The target was precorrin-2 dehydrogenase from Caldisphaera.

Target sequence: MTHIPLYIDFDGLKVLVIGGGNVGARRSITFLESGAIVTVVASYFNESLLKINDKKLKLIKMEIKKPEDLNELIENNDLIVLTTDNEFINNGIYKIAKEKGKLINNATNSSMGNVIVPFRKKIYDNLEVAVTSLGYTGIAARRSLEKIENCLENDIEIKTLYDSMKEFKKYIKEKIKNPKIRYRLYFEVEKDEIYEKYVKEGKLNEAIERAKEIIKNYIKDMDK

Starting binder sequence: DKFRLEVIEKDGEGYRPAIVVEEEDEGDSVLYIVREYDPKEKEFFVIYEARTFSKAFKFIANLN

Predicted starting complex, target first:
């Protein structure tokens, strides 16, 4: 099975989490933060789940005696998340959910699922990195993400590029209303040798002012 | 375990069952009794009964 990377807005989508331990809690929090409606089914619940005060979280305490007990919940949810250590129950729920065409994240056996939840980290406000080994080695994936994070956090060029482009984006949206023209001008600023020099040198204010200068010259030329 | 299923809701800083399912043994069959908590009366009231767990759970899943 070949996976493709997607960022999915789960706002309003329904997620069924099987298991209330540490993994179940982490998955529940992840999807709740995305605005999903999360139902957790387990015989017990981790304290972190019990501390959540969110109307989008529903906790159902029960012993799952057979996978078929969950037919209605599986039908009513968009993503099924398997987190228990009970292989018989997990595999049975997987089969039912797959037959119903559901998205399935299996935290205990990625081959018995079709969705992978990667390790992820915000580097800046709106810049994220996600890393997965596609189920082969979580340790290497996590440590790779740590190296990437360290690399980017202290990289003066990338930080200056990010910060200057963020400010530039605010400026150009105010001055240029046509999004096709804005798109072209982003690349003109990126390619500009003076801007690039300031970015590489970590000269944030100079980079911002050079980017703005390019826009001002464009506007001046249009008035001709 | 006392209940076959409990839907749990937050009650201040704690938690309480909001909906419960009990199994009643009728000899050669099982009756599934769905009860909902009424906070004004501080009591559980029967709101549904079913001969299969699937039907009882379908009722709960379709509340709201």
């Amino acid at each position: 099975m070949t996976h493709i990377p997607l960022y999915i807005d789960f706002d309003g989508l329904k997620v069924l989490v099987i298991g209330g331990g540490n993994v179940g809690a982490r998955r529940s929090i992840t999807f709740l933060e995305s605005g999903a409606i999360v139902t957790v089914v387990a015989s017990y619940f981790n304290e972190s789940l019990l501390k959540i005060n969110d109307k989008k979280l529903k906790l159902i305490k029960m012993e799952i005696k057979k996978p078929e007990d969950l037919n209605e919940l599986i039908e009513n949810n968009d993503l099924i998340v398997l987190t228990t250590d009970n292989e018989f129950i997990n595999n049975g729920i997987y089969k039912i959910a797959k037959e119903k065409g559901k998205l399935i994240n299996n935290a205990t056996n990625s081959s018995m699922g079709n969705v992978i939840v990667p390790f992820r980290k915000k580097i800046y406000d709106n810049l994220e990195v996600a890393v997965t080994s596609l189920g082969y080695t979580g340790i290497a994936a996590r440590r790779s993400l740590e190296k990437i994070e360290n690399c980017l956090e202290n990289d003066i060029e990338i930080k200056t590029l990010y910060d200057s482009m963020k400010e530039f984006k605010k400026y150009i949206k105010e001055k240029i209303k046509n999004p096709k023209i804005r798109y072209r001008l982003y690349f003109e600023v990126e390619k500009d040798e003076i801007y690039e020099k300031y970015v590489k040198e970590g000269k944030l204010n100079e980079a911002i002012e050079r980017a703005k200068e390019i826009i001002k010259n464009y506007i001046k030329d249009m008035d001709k | 375990d006392k209940f076959r299923l409990e839907v749990i809701e937050k009650d201040g800083e704690g938690y309480r069952p909001a909906i419960v399912v009990e199994e009643e043994d009728e000899g050669d069959s099982v009756l599934y009794i769905v009860r909902e908590y009424d906070p004004k009366e501080k009591e559980f009231f029967v709101i549904y009964e079913a001969r299969t767990f699937s039907k009882a759970f379908k009722f709960i899943a379709n509340l709201n």

All structures and binding outcomes described here were predicted by computation, and none was measured in an experiment.

The first design made two substitutions, D1Y/N62H, in the starting binder, which served as the template. Binder D1, in a loop, had no steady target contact, while N62, in the binder's helix, grazed target N76. With D1Y/N62H, the binder was predicted to bind the target less readily. It could not be placed reliably on the target, and neither substitution could be blamed individually. The template stayed as it was.

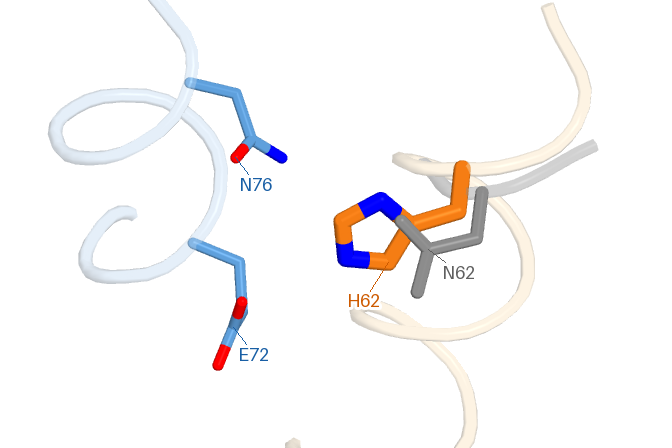
Binder substitution N62H, with the old side chain in gray, the new one in orange, and target E72 and N76 in blue. Throughout, dashed lines are the polar contacts of just the one model drawn; the text counts only contacts that most of the models share.

I8V shortened a side chain on the binder's first strand. I8 rested against target F45 and K61 and shared a backbone hydrogen bond with target L59. The I8V mutant was expected to bind the target less avidly than the template and was set aside. No dependable pose emerged, but valine, one carbon smaller, may have been too short to reach the target's F45 ring.

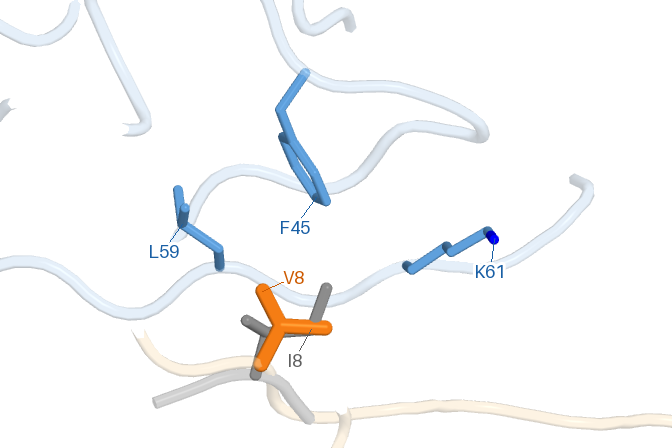
Binder substitution I8V with target F45, L59 and K61.

On the binder's second strand, Y15E replaced a tyrosine that lay against target L50 and hydrogen-bonded to its backbone. Modeling suggested that, upon Y15E, the binder lost affinity for the target, so tyrosine stayed. The new contacts were uncertain, although a charged carboxylate would plausibly make a poor partner for a nonpolar leucine.

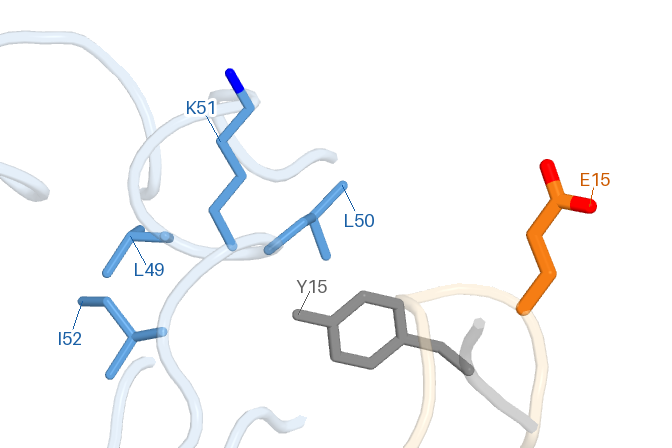
Y15E, laid onto the template's pose, with target L49, L50, K51 and I52.

E6D/F53Y altered both the first strand and the helix. Binder E6 paired backbone to backbone with target K61, and binder F53 leaned on target M62 and D69. Carrying E6D/F53Y, the binder was predicted to engage the target less readily, and the pair was dropped. The model offered no trustworthy pose. Aspartate generally suits strands less well than glutamate and might have loosened the pairing, but its effect could not be separated from that of F53Y.

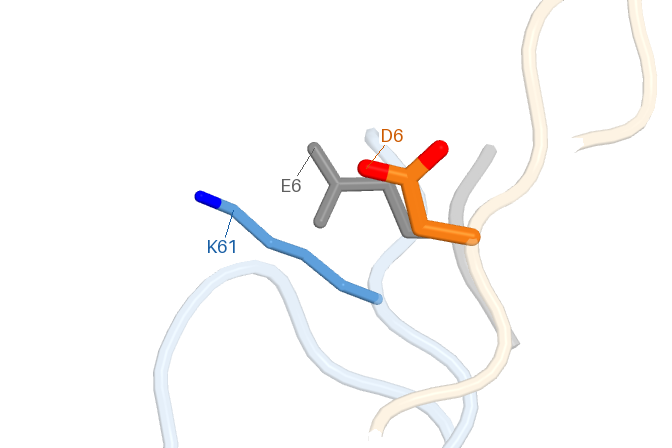
Binder substitution E6D beside target K61.

The next design, I8L/F57L, placed leucine at two sites. Binder I8 touched target F45 and K61, while F57, in the binder's helix, sat against target I60, E72 and L73. The I8L/F57L mutant was expected to bind more avidly than the template, and it became the new template. L8 kept the contact with target F45 and the backbone bond to L59, though it no longer leaned on K61. Binder L57 met target I60, M62 and L73. Leucine may have fitted these nonpolar surfaces more comfortably, but the credit belonged to the pair.

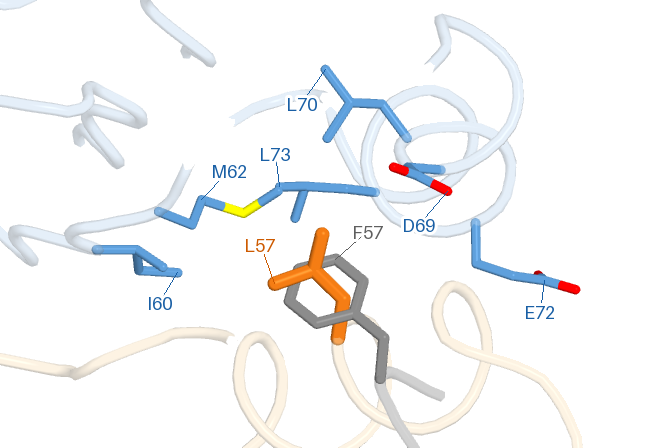
Binder substitution F57L among target I60, M62, D69, L70, E72 and L73.

I60Q changed a residue in the binder's helix whose backbone formed a hydrogen bond with target K58. Modeling suggested that I60Q cost the binder affinity, and it was not kept. Q60 also hydrogen-bonded to target K58, so the contacts did not explain the loss. Possibly the isoleucine helped to hold the helix against the rest of the binder.

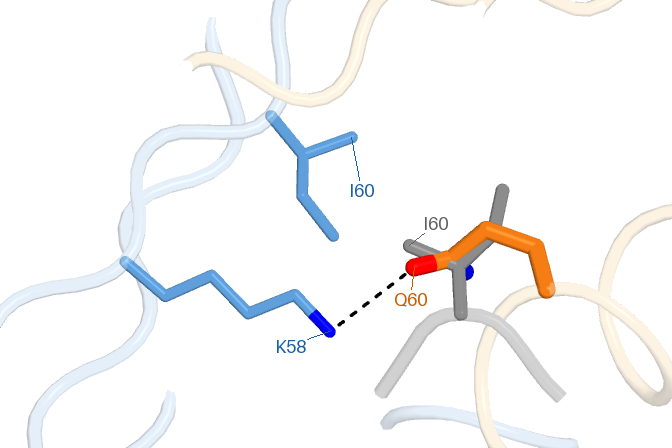
Binder substitution I60Q with the target's K58 and I60.

K10W put a large aromatic side chain on the first strand, where the template's lysine only brushed target L50, K51 and I52. With K10W, the binder was predicted to bind the target more readily, and the substitution joined the template. W10 settled against target K51, I52 and N53, and binder E6 gained a packing contact with target K61. The broad indole ring probably covered this stretch better than a flexible lysine, and removing a positive charge near target K51 may also have helped.

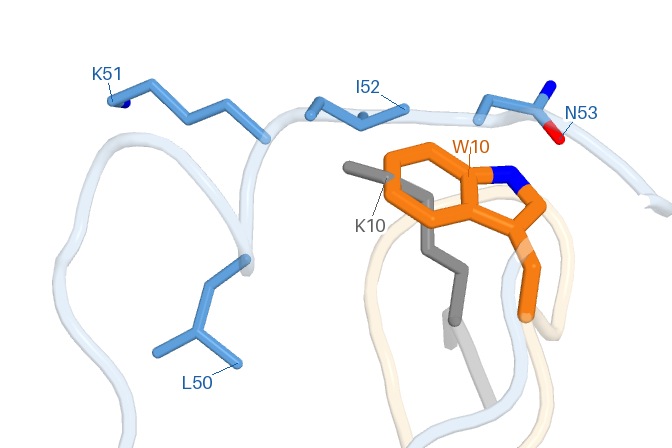
Binder substitution K10W with target L50, K51, I52 and N53.

In the binder's helix, F53K exchanged the ring that contacted target M62 and D69 for a positively charged side chain. The F53K mutant was expected to bind more avidly than the template and was carried forward. K53 formed a salt bridge with target D69, suggesting that this acidic residue preferred an opposite charge to a nonpolar ring. Nearby, binder F3 met target M62, binder S54 hydrogen-bonded to target E72, and binder L57 reached target D69. Binder R4 lost its hydrogen bond to the backbone of target E63 but also moved clear of target K65, perhaps easing repulsion between like charges.

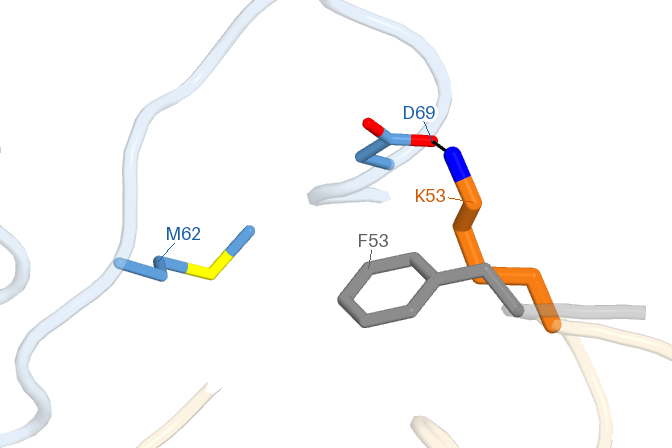
Binder substitution F53K beside target M62 and D69.

S54D introduced an acid at the neighboring helix position, where the serine hydrogen-bonded to target E72. Modeling suggested that, upon S54D, the binder retained about the same affinity, and the template kept its serine. D54 had no lasting target contact, and the backbone of binder L63 lost a hydrogen bond to target K58. These bonds apparently contributed little, as often happens when water can replace a polar partner.

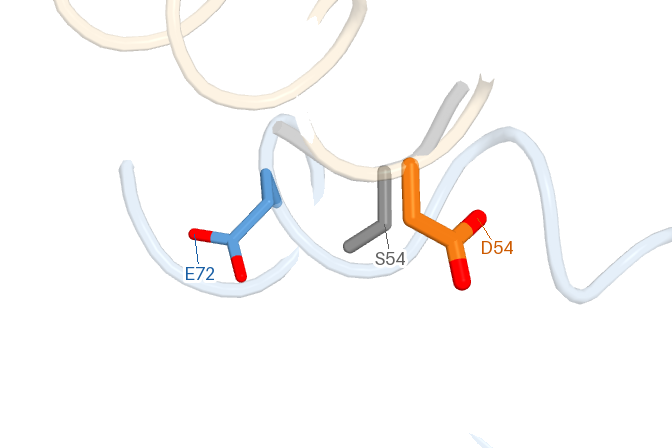
Binder substitution S54D near target E72.

V7G removed a first-strand side chain that made only light contact with target L59 and I60. Bearing V7G, the binder was predicted to bind far less readily, and the design was discarded. The pose shifted: binder L5 lost target I60 and M62, and binder F3 also lost M62. New contacts from binder L8, Y15 and R16 evidently did not compensate. Glycine makes a backbone flexible, so the valine probably mattered by keeping the strand in shape for pairing with the target.

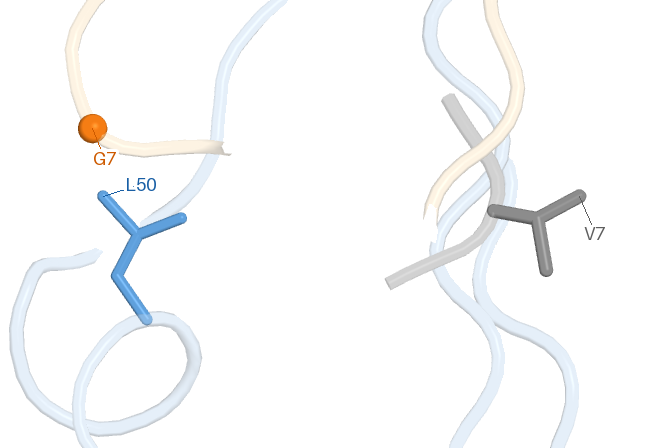
V7G, with the old binder laid onto the new pose, near target L50.

Y15M/L57M placed methionine in both the second strand and the helix. In this template, binder Y15 lay against target L50, I52 and L59 and hydrogen-bonded to the I52 backbone, while binder L57 touched target D69. The Y15M/L57M mutant was expected to bind about as avidly as the template, which was left unchanged. M15 still covered target L50 and L59, M57 met target E72 and L73, and binder V7 reached target K58. A long nonpolar side chain may have done much of the tyrosine's job, although one substitution could have offset the other.

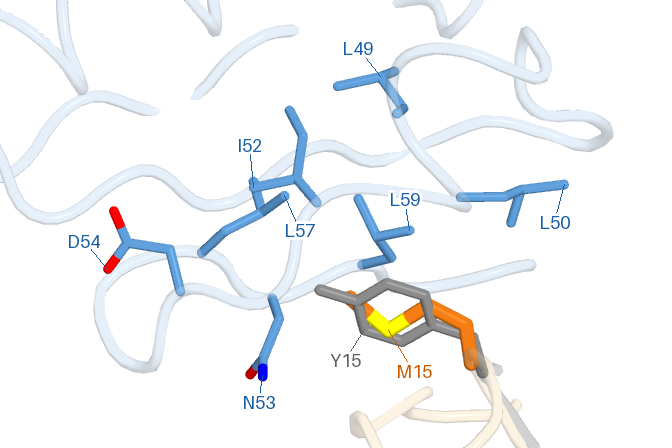
Binder substitution Y15M with target L49, L50, I52, N53, D54, L57 and L59.

L5D put a short acidic side chain on the first strand, where leucine nestled against target I60 and M62. Modeling suggested that, upon L5D, the binder lost a great deal of affinity, so leucine remained. D5 touched target M62 but no longer I60. Among other rearrangements, binder K53 lost its salt bridge to target D69, and binder W10 lost target I52. Pressing a charge against a nonpolar patch was probably costly, because the charge must shed water without gaining a partner.

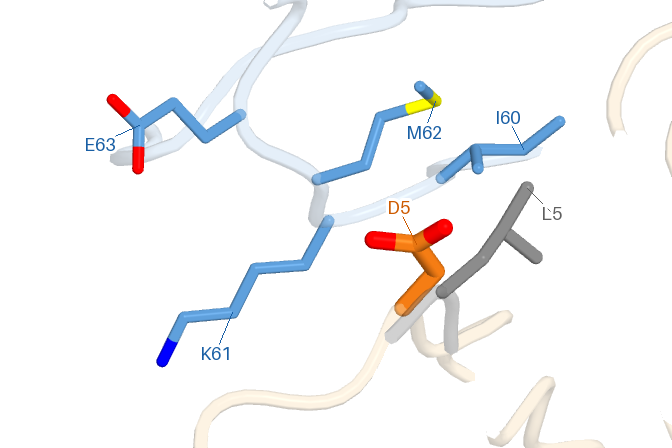
Binder substitution L5D with target I60, K61, M62 and E63.

V7F enlarged the first-strand residue that skimmed target L59 and I60. With V7F, the binder was predicted to bind much as before, and the substitution was not adopted. F7 lay against target K58 and I60, yet the added contact brought no clear benefit. Phenylalanine, like valine, sits well in strands, which fitted a mainly structural role for this position.

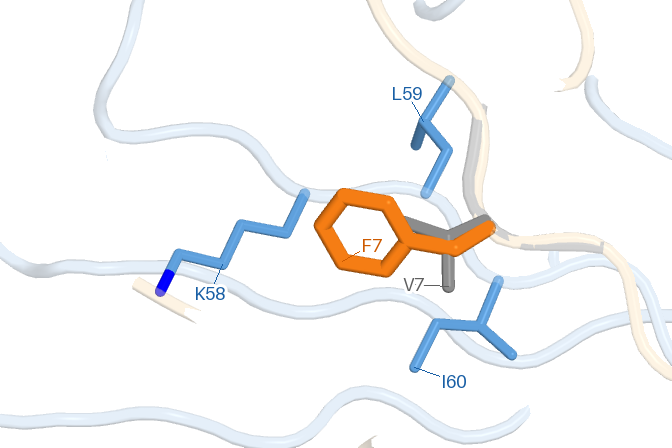
Binder substitution V7F beside target K58, L59 and I60.

L8D replaced the first-strand leucine that rested on target F45 and L59 and shared a backbone hydrogen bond with L59. The L8D mutant was expected to bind far less avidly than the template and went no further. D8 kept the backbone bond but lost both packing contacts, and binder W10 left target K51 while gaining a hydrogen bond to N53. Backbone pairing alone seemed insufficient here, with the target's F45 and L59 likely needing a nonpolar side chain to cover them.

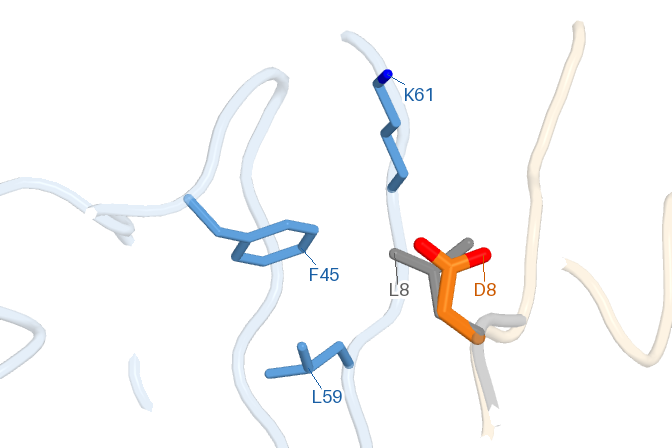
Binder substitution L8D with target F45, L59 and K61.

L5R brought a long, positively charged side chain to the first-strand site that contacted target I60 and M62. Modeling suggested that the binder's affinity fell sharply upon L5R, and the template was unchanged. No reliable placement was found. Since aspartate had also fared badly here, the likely problem was trading a nonpolar side chain for a charged one of either sign.

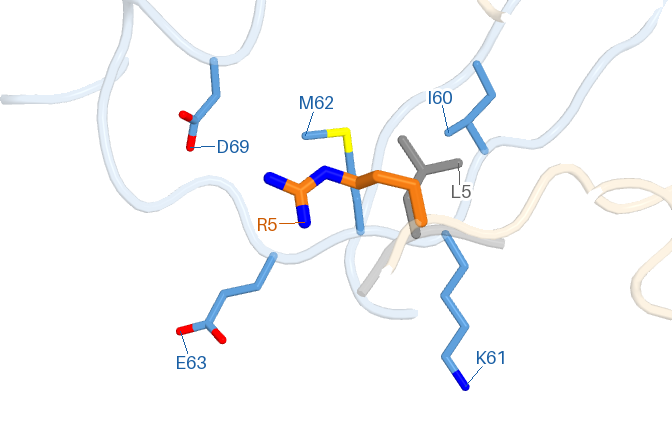
Binder substitution L5R with target I60, K61, M62, E63 and D69.

Y15G stripped the second strand of the ring that covered target L50, I52 and L59, along with the hydroxyl that bonded to the I52 backbone. Carrying Y15G, the binder was predicted to bind far less readily, so tyrosine was retained. G15 made only glancing contact with target L50. Contacts along the binder's helix also changed, with N62 losing its hydrogen bond to target N76. Glycine presumably left the nonpolar patch uncovered and may have loosened the strand too.

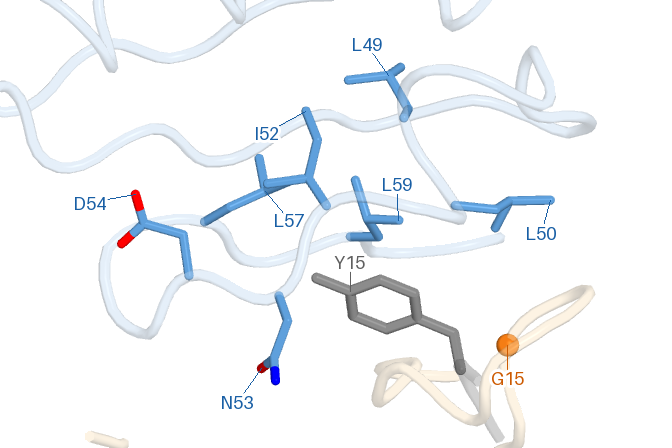
Binder substitution Y15G with target L49, L50, I52, N53, D54, L57 and L59.

V7L lengthened the first-strand side chain that lightly touched target L59 and I60. The V7L mutant was expected to bind about as the template did and did not replace it. L7 merely brushed target K58, L59 and I60. Valine, phenylalanine and leucine thus seemed to support the strand similarly, whereas glycine did not.

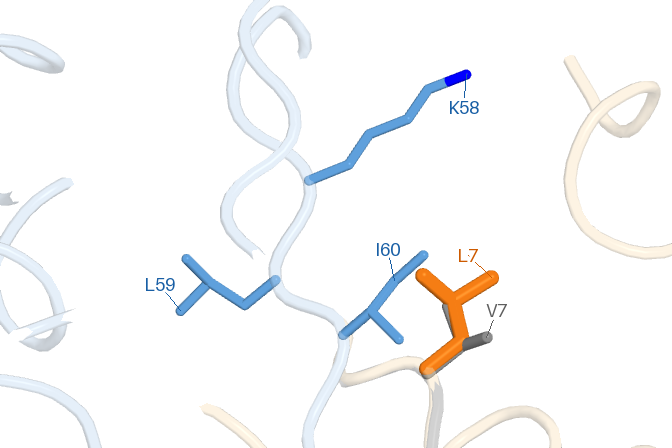
Binder substitution V7L near target K58, L59 and I60.

The best design overall carried I8L/K10W/F53K/F57L. It was predicted to bind far better than the starting binder, and its interface was modeled with confidence.

Final binder sequence: DKFRLEVLEWDGEGYRPAIVVEEEDEGDSVLYIVREYDPKEKEFFVIYEARTKSKALKFIANLN

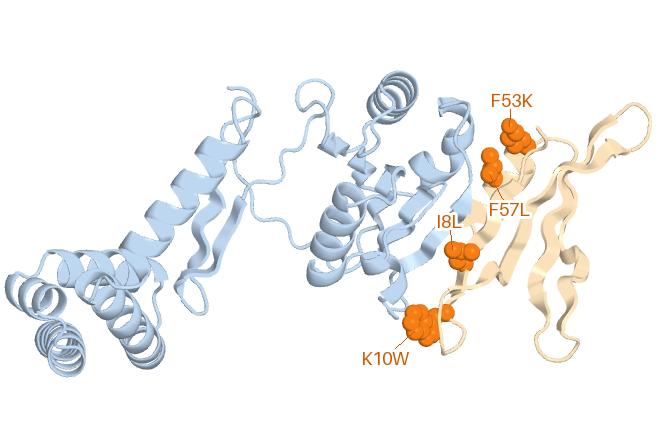
The whole final complex, with the target in pale blue, the binder in pale orange, and the side chains that differ from the start as orange spheres.

For this target, the predictions favored a binder whose first strand paired with the backbone of target L59 and K61, through positions 8 and 6, with nonpolar side chains around that pairing. Leucine suited binder position 5, against target I60 and M62, and position 8, against target F45 and L59. Tryptophan at position 10 covered target K51 through N53. Position 15 called for a large, mostly nonpolar residue such as tyrosine over target L50, I52 and L59. On the binder's helix, the predictions favored lysine at position 53, opposite target D69, and leucine at 57, although the latter's benefit was seen only together with I8L.

The predictions disfavored either charge at binder position 5, aspartate or valine at 8, glutamate at 15, glutamine at 60, and glycine at strand positions 7 and 15. Extra bulk at position 7 and the hydrogen bond from position 54 made little predicted difference. Charge was favored where the target offered an opposite charge, and was best kept away from its nonpolar patches.